The target is a bacterial polymerase beta nucleotidyltransferase domain-containing protein.

Target sequence: MQIIADTLRPYAKKITTIGLFGSRATGTYRENSDIDLVLYGTLDENDVDHLHTLFEESSLPVKVDVMAYHLIDYPPLKAHVTAVMRPLFSKGNDFDPL

Starting antibody Fv, with heavy (H:) and light (L:) chains each numbered sequentially and unprefixed residues belonging to the target: VH: EVQLVESGGGLVQPGGSLRLSCAASGFTSSDIDIHWVRQAPGKGLEWVAYIGGGGKFIYYADSVKGRFTISADTSKNTAYLQMNSLRAEDTAVYYCARDPDDETITLSSYGGFYYWGQGTLVTVSS VL: DIQMTQSPSSLSASVGDRVTITCRASQSILYVLAWYQQKPGKAPKLLIYSAGYLQSGVPSRFSGSRSGTDFTLTISSLQPEDFATYYCQQGRSVPFTFGQGTKVEIK

Predicted complex (target, then binder):
């Protein structure tokens, strides 16, 4: 949680909501399952690409896949995210845990 | 244990029809979420069709659109590919495949295809 | 449609060589790219997803990298079991197109 928040903090002004999707949102995950993050806001493709690299380089013991909701170009994935997304942090410029 | 098993391949004349089946077992979800991928002899891989979201999402490659119909029977955990108006260029091994990670509900695009059947050969020849 | 241009179409290498295979997308696919290995008579095997994440059970000599729309699969020290055909695939949008393949042969 804190490592995720710290990694995202440089982009806080471009992020309105941070959520989980995939197995960790539906409860079907294992401890070594990837963390699937969806970000709402104004992030562009370069921002998402940079965040992906930051998570690859982080000290987290599991892989993090990060995507911006508005950049998803595949309707089944958007439908999945809409159906199962679980917010991780409250709104605002600082990411407070929920 | 997770398995995908294709069946229904065979020899068919141009203009003929054939129905392929992809039986899925060992998945924790009862929803069918299956891609078909084909490979012509000595050639590369070609994505063909997808069914998922309980049948809500159906997509086809342009090369088969209007001729192939994908469907699913959730009571049998089986997807089907109905192939009509077959052409010589449809000759291929047909694989069914599913998105990654056997502990998760299938995410449809960005994890790649982790599960594959062993394929069924379709030969379209006169 | 997004075209995936893979190169080279084939290469010959010796055990222990470093091998690189490249794949270029015709438009942005972010990091949404997978690499597969296929041996004759077998289904493809997923090696790498999300451009650089190694699938469970895949040897660490395999790695993937990205620069813009250019993607690279690297085998740091080729082993006898690595002689196969390799494919990239974009997963951002339908149709989920594959590269044409790269056959890696023993020298």
């Amino acid at each position: 949680m804190q490592i995720i928040a710290d990694t995202l903090r440089p982009y806080a002004k471009k992020i309105t909501t941070i959520g989980l999707f995939g197995s960790r949102a539906t409860g079907t995950y294992r401890e070594n399952s990837d963390i699937d993050l969806v970000l709402y806001g104004t992030l562009d493709e370069n921002d998402v690409d940079h965040l992906h690299t930051l998570f690859e380089e982080s000290s987290l013991p599991v892989k993090v896949d990060v995507m911006a909701y508005h950049l998803i170009d595949y309707p089944p994935l958007k439908a999945h995210v809409t159906a199962v997304m679980r917010p991780l942090f409250s709104k605002g410029n600082d990411f407070d845990p929920l | 244990e997770v398995q995908l098993v294709e069946s229904g391949g065979g020899l068919v004349q141009p203009g003929g029809s054939l129905r392929l089946s992809c039986a899925a077992s060992g998945f924790t979800s009862s929803d069918i979420d299956i891609h078909w991928v084909r490979q012509a002899p000595g050639k590369g891989l070609e994505w063909v069709a997808y069914i998922g979201g309980g049948g809500k999402f159906i997509y086809y490659a342009d090369s088969v659109k209007g001729r192939f119909t994908i469907s699913a029977d959730t009571s049998k955990n089986t997807a089907y590919l109905q192939m009509n108006s077959l052409r010589a260029e449809d000759t291929a091994v047909y694989y069914c495949a599913r998105d990654p990670d056997d502990e998760t509900i299938t995410l449809s695009s960005y994890g790649g295809f982790y599960y594959w059947g062993q394929g069924t050969l379709v030969t379209v020849s006169s | 449609d997004i075209q995936m241009t893979q190169s080279p179409s084939s290469l010959s290498a010796s055990v222990g060589d470093r091998v690189t295979i490249t794949c270029r997308a015709s438009q942005s696919i972010l990091y949404v790219l997978a690499w597969y290995q296929q041996k004759p008579g077998k289904a493809p095997k997923l090696l790498i997803y999300s451009a650089g994440y190694l699938q469970s059970g895949v040897p660490s000599r395999f790695s993937g990298s990205r620069s813009g729309t250019d993607f690279t699969l690297t085998i740091s020290s080729l082993q006898p079991e690595d002689f196969a055909t390799y494919y990239c695939q974009q997963g951002r949008s339908v149709p989920f197109t594959f590269g044409q393949g790269t056959k890696v042969e023993i020298k």

All structures and binding effects described here are computed, and none has been measured.

The first variant combines H:T104Q, L:L30R and L:R92V. In the starting design, H:T104 grazes S23 and T28, L:L30 rests against E45 and M67, and L:R92 forms a salt bridge with E45 and a hydrogen bond to the L71 backbone. Predicted affinity falls sharply, and no reliable pose emerges. Valine cannot reproduce the arginine's polar bonds, which may matter, but the replacements cannot be judged separately.

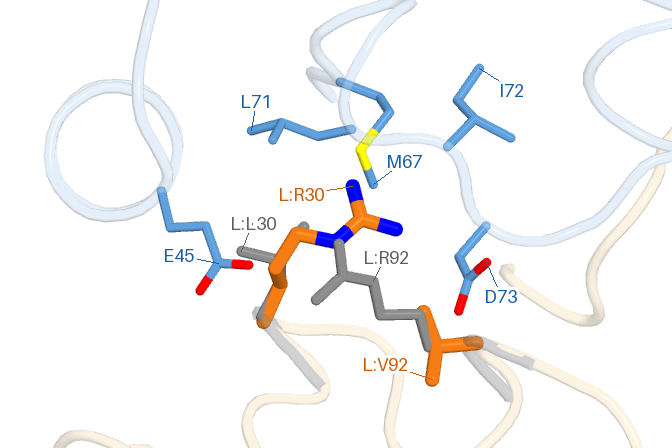
L:L30R and L:R92V, overlaid on the earlier pose near E45, M67 and L71, with old side chains gray, new ones orange and target residues blue. These views use one predicted model apiece and draw its polar contacts as dashes; the discussion ignores those that don't recur across predictions.

The next variant pairs H:I105L with L:Y53N. H:I105, in CDR-H3, only brushes T28, whereas L:Y53, in CDR-L2, lies across H52, E56, K63, V64 and D65 and hydrogen-bonds to the V64 backbone. The pair scores below the starting design, which remains the incumbent. The leucine reaches P76 and H80, but the asparagine touches only K63. Losing the ring's broad coverage is a plausible cause in this pose, though it is not tested alone.

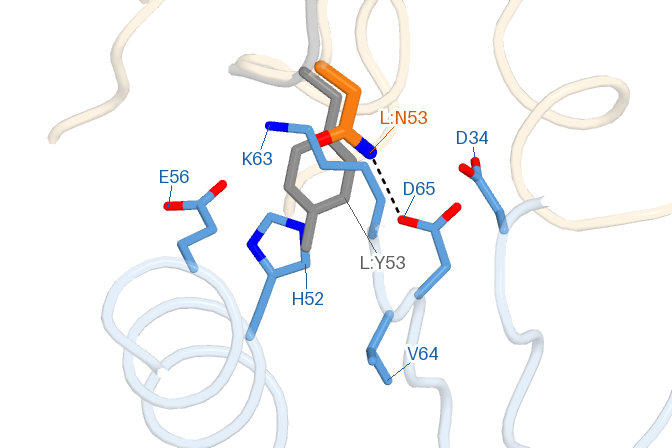
L:Y53N beside H52, E56, K63, V64 and D65.

H:D99E lengthens an acidic CDR-H3 side chain that has no lasting contact with the target. This variant is a poorer predicted binder than the incumbent. The glutamate finds no partner either, and although H:E103 gains a salt bridge with R30, the contacts do not explain the decline.

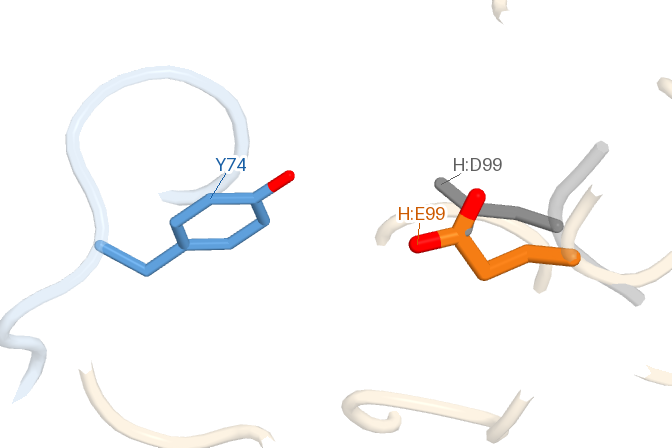
H:D99E shown with Y74.

H:T106S, H:Y114F and L:A51R together alter positions that make no consistent contact with the target. Predicted affinity rises, and the variant becomes the incumbent. L:R51 lies against H52 and forms salt bridges with E56 and D65, while H:S106 skims D36 and H:F114 stays out of contact. The pose also shifts: H:L107 gains V66, M67 and a backbone hydrogen bond to D36, while the bond between L:Y49 and D34 is lost. A positive charge between acidic residues is an attractive explanation, but this variant cannot apportion credit.

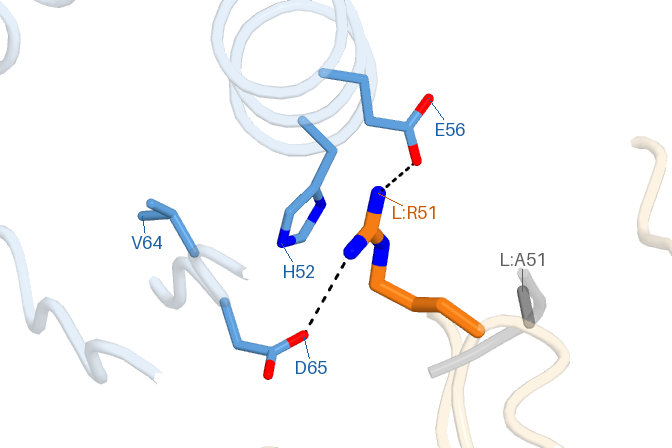
L:A51R among H52, E56, V64 and D65.

Next come H:F57E, H:L107K and L:R92H. H:F57, in CDR-H2, covers the helical residues P75, P76 and A79. H:L107, in CDR-H3, nestles against F21 and the strand residues D36, D65, V66 and M67, and L:R92, in CDR-L3, engages E45, L71 and D73. The combination scores far below the incumbent. In a shifted pose, the glutamate hardly reaches A79, the lysine loses D65, V66 and M67, and the histidine keeps only D73. Nonpolar packing and a salt bridge disappear together, and either loss could contribute.

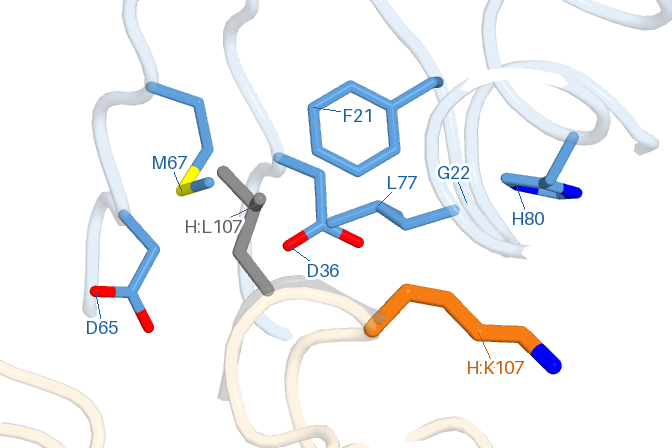
H:L107K with F21, G22, D36, D65 and M67.

H:D33S removes a CDR-H1 charge that has no stable partner on the target, and H:S108A removes a hydroxyl from a residue at the fringe of D36 and D65. The pair is predicted to boost binding and is carried forward. H:S33 remains out of contact and H:A108 just grazes D65, but elsewhere H:D99 now hydrogen-bonds to Y74, and the H:D102 backbone to H80. The benefit may be indirect, through the way CDR-H3 settles.

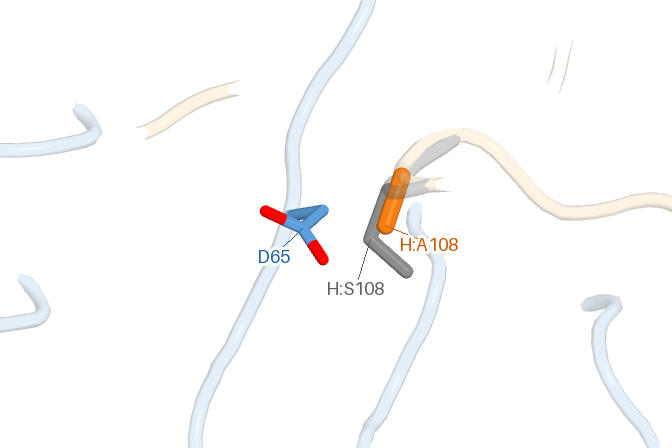
H:S108A next to D65.

H:L107K is now tried alone, replacing a leucine that contacts F21, D36, V38, D65, V66 and M67. The replacement is expected to hurt badly, and the complex has no dependable pose. Despite the nearby aspartates, this site probably needs a nonpolar occupant, since burying a charge among F21, V38 and M67 would carry a high desolvation cost.

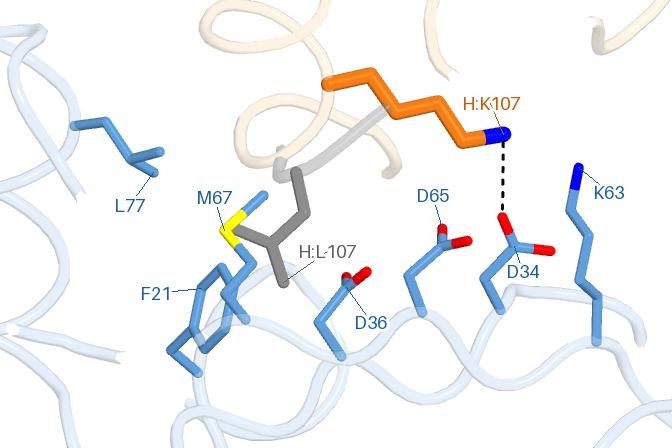
H:L107K shown with F21, D36, D65 and M67.

H:I105L, also on its own, moves the branch point of a side chain that now leans on L77 and H80. Predicted affinity is essentially unchanged, and the incumbent stays. Leucine keeps H80 and lets go of L77, suggesting that the exact shape here matters little.

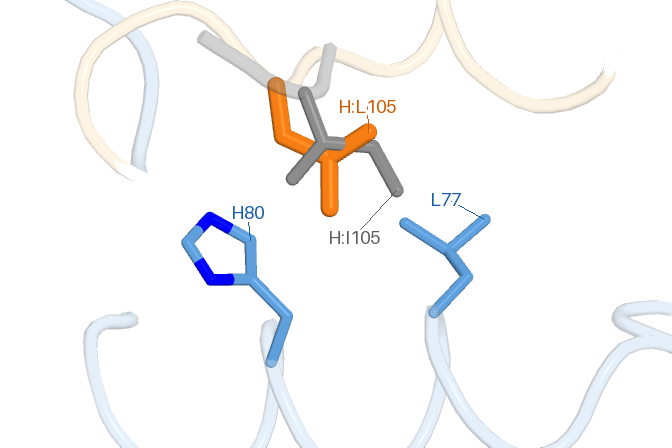
H:I105L beside L77 and H80.

H:D99E returns in the present incumbent, where the aspartate hydrogen-bonds to Y74. This time the variant is a better predicted binder, and it takes over as the incumbent. Glutamate keeps the hydrogen bond and also presses against Y74. H:Y59 gains contact with P76 and H:D102 packs against H80, while H:I105 loosens and H:L107 loses its backbone bond to D36. The extra methylene seems useful only once the loop lies within reach of Y74, which would explain why the same replacement scores lower in the starting design.

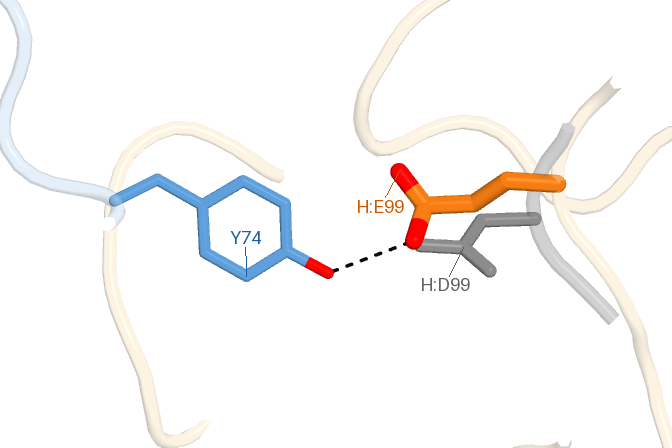
H:D99E next to Y74.

L:R51A restores the original alanine in place of the arginine that touches H52 and pairs with E56 and D65. The reversion is predicted to diminish binding, so the arginine stays. Alanine makes no sustained contact, and neighbouring L:Y53 loses its packing against D65. This isolates a contribution from L:R51, most likely through its salt bridges.

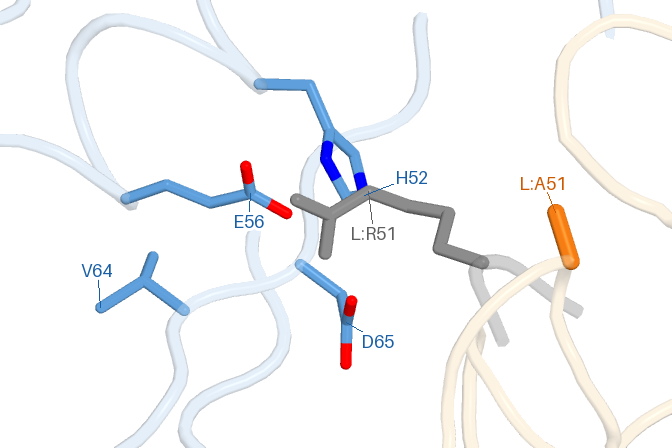
L:R51A among H52, E56, V64 and D65.

Another variant joins H:D102L, H:I105L and L:Y53N. H:D102 meets H80 through packing and a backbone hydrogen bond, H:I105 lightly touches F21, G22 and H80, and L:Y53 now contacts K63 and D65, with a hydrogen bond to the latter. The variant scores about level with the incumbent and is not adopted. H:L102 preserves both interactions with H80, as befits a bond made by the main chain. H:L105 stays peripheral, and L:N53 hydrogen-bonds to K63. The tyrosine covers less surface than it does at the start, so it may be easier to spare, although gains elsewhere, such as H:Y110 meeting M67, could mask a cost.

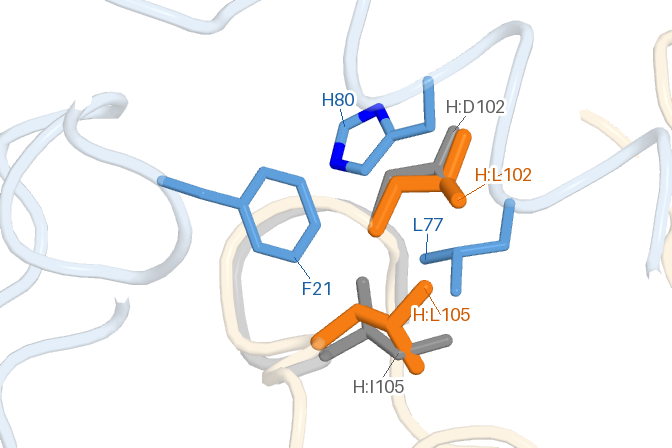
H:I105L and H:D102L near F21, L77 and H80.

H:L107N puts an amide of similar size in place of the leucine, which by now touches F21, D36, L37, V38, D65, V66 and M67. Predicted affinity falls. Asparagine hydrogen-bonds to the backbones of L37 and D65, and its own backbone bonds to D36, but it packs only against F21 and D65. The new bonds apparently do not repay the loss of hydrophobic contact.

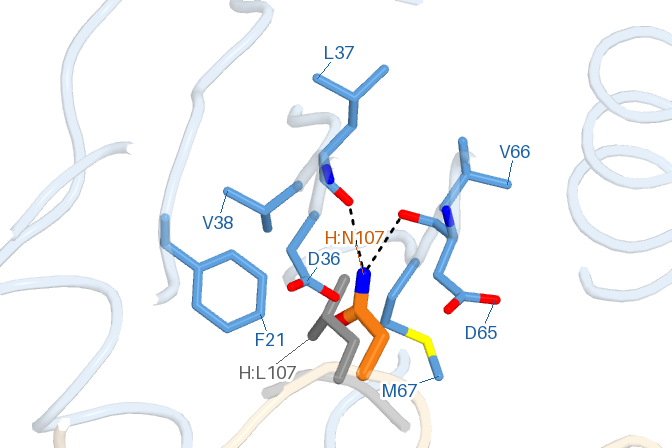
H:L107N with F21, D36, L37, V38, D65, V66 and M67.

H:E99V and H:L107F replace the glutamate that holds Y74 and the leucine seated between F21 and the strands. The result is a much poorer predicted binder. Valine has no steady contact with the target, and phenylalanine retains only F21 and M67. The rigid ring may fit the site badly, but the simultaneous loss of the Y74 bond leaves the cause uncertain.

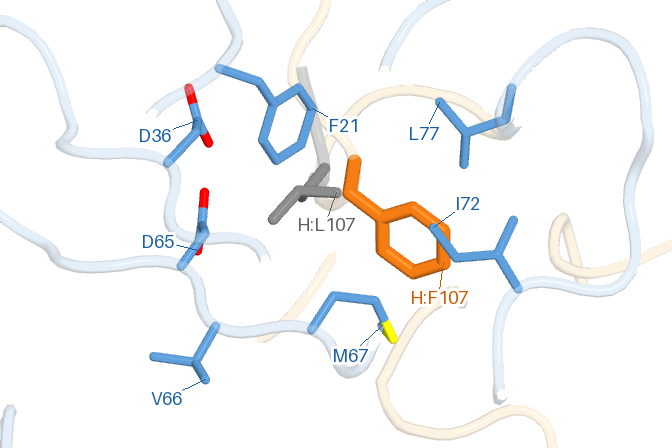
H:L107F shown with F21, D36, D65, V66 and M67.

H:F57E is then combined with H:L107M, changing both the ring over P75, P76 and A79 and the same central leucine. This variant scores below the incumbent. Glutamate touches only P76, while methionine keeps F21, D36, V38 and M67 but gives up L37, D65 and V66. A carboxylate is probably a poor match for proline and alanine surfaces, though the methionine's less complete fit may also contribute.

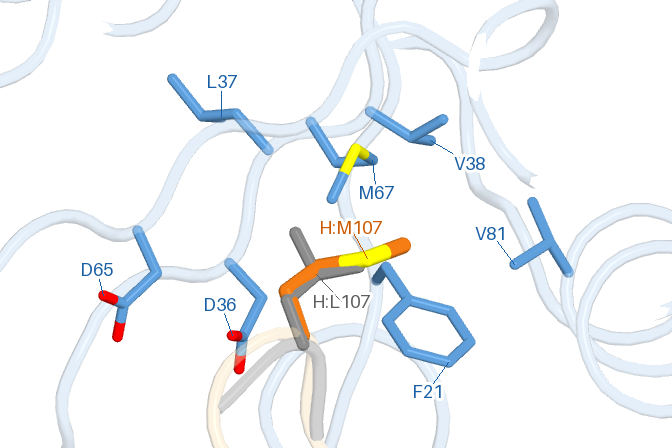
H:L107M with F21, D36, L37, V38, D65 and M67.

H:L107E places a negative charge where the leucine lies against F21, V38, M67 and their neighbours. Predicted affinity drops steeply. Glutamate keeps F21 and M67 and makes a backbone bond to D36, but its carboxylate sits close to that of D65. Repulsion probably adds to the cost of burying a charge, a cost that lysine would also pay.

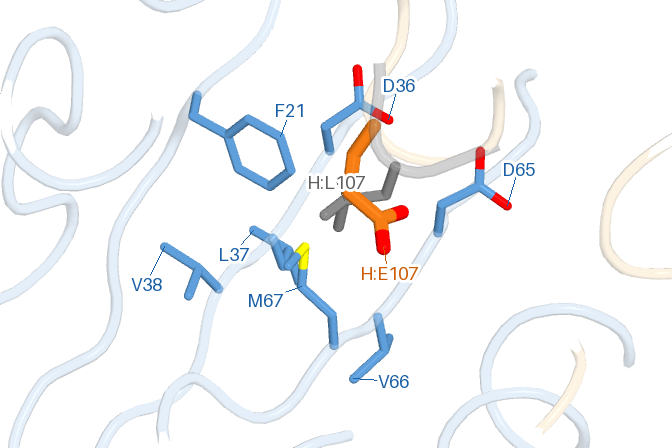
H:L107E with F21, D36, L37, V38, D65, V66 and M67.

The best design overall carries H:D33S, H:D99E, H:T106S, H:S108A, H:Y114F and L:A51R. It scores far above the starting design, and its interface is predicted with confidence.

Final sequence: VH: EVQLVESGGGLVQPGGSLRLSCAASGFTSSDISIHWVRQAPGKGLEWVAYIGGGGKFIYYADSVKGRFTISADTSKNTAYLQMNSLRAEDTAVYYCAREPDDETISLASYGGFFYWGQGTLVTVSS VL: DIQMTQSPSSLSASVGDRVTITCRASQSILYVLAWYQQKPGKAPKLLIYSRGYLQSGVPSRFSGSRSGTDFTLTISSLQPEDFATYYCQQGRSVPFTFGQGTKVEIK

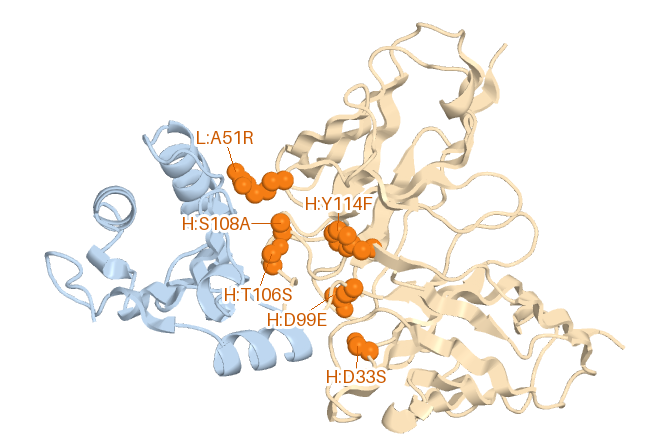
The final complex, with the target pale blue, the binder pale orange and side chains that differ from the start as orange spheres.

The predictions favor a branched, nonpolar side chain at H:107, set against F21, V38, V66 and M67. Every variant that replaces this leucine scores lower, and in single replacements either charge is expected to hurt more than a neutral amide. They also favor arginine at L:51, between E56 and D65, and glutamate at H:99, provided the loop brings it to Y74.

With less certainty, because they change only alongside other positions, the predictions support an aromatic ring at H:57 over P75, P76 and A79, leucine at L:30 against M67, and arginine at L:92 facing E45. L:Y31 on H52 and M67, L:R66 paired with D49, and H:Y110 and L:F96 around Y74 also carry the modelled interface, but are untested. H:102 and H:105 appear tolerant, and the value of L:Y53 seems to depend on its surroundings. The changes to avoid are those that bring charge onto the nonpolar patches, trade close packing for polar bonds at H:107, or remove the arginines that meet the target's acidic residues.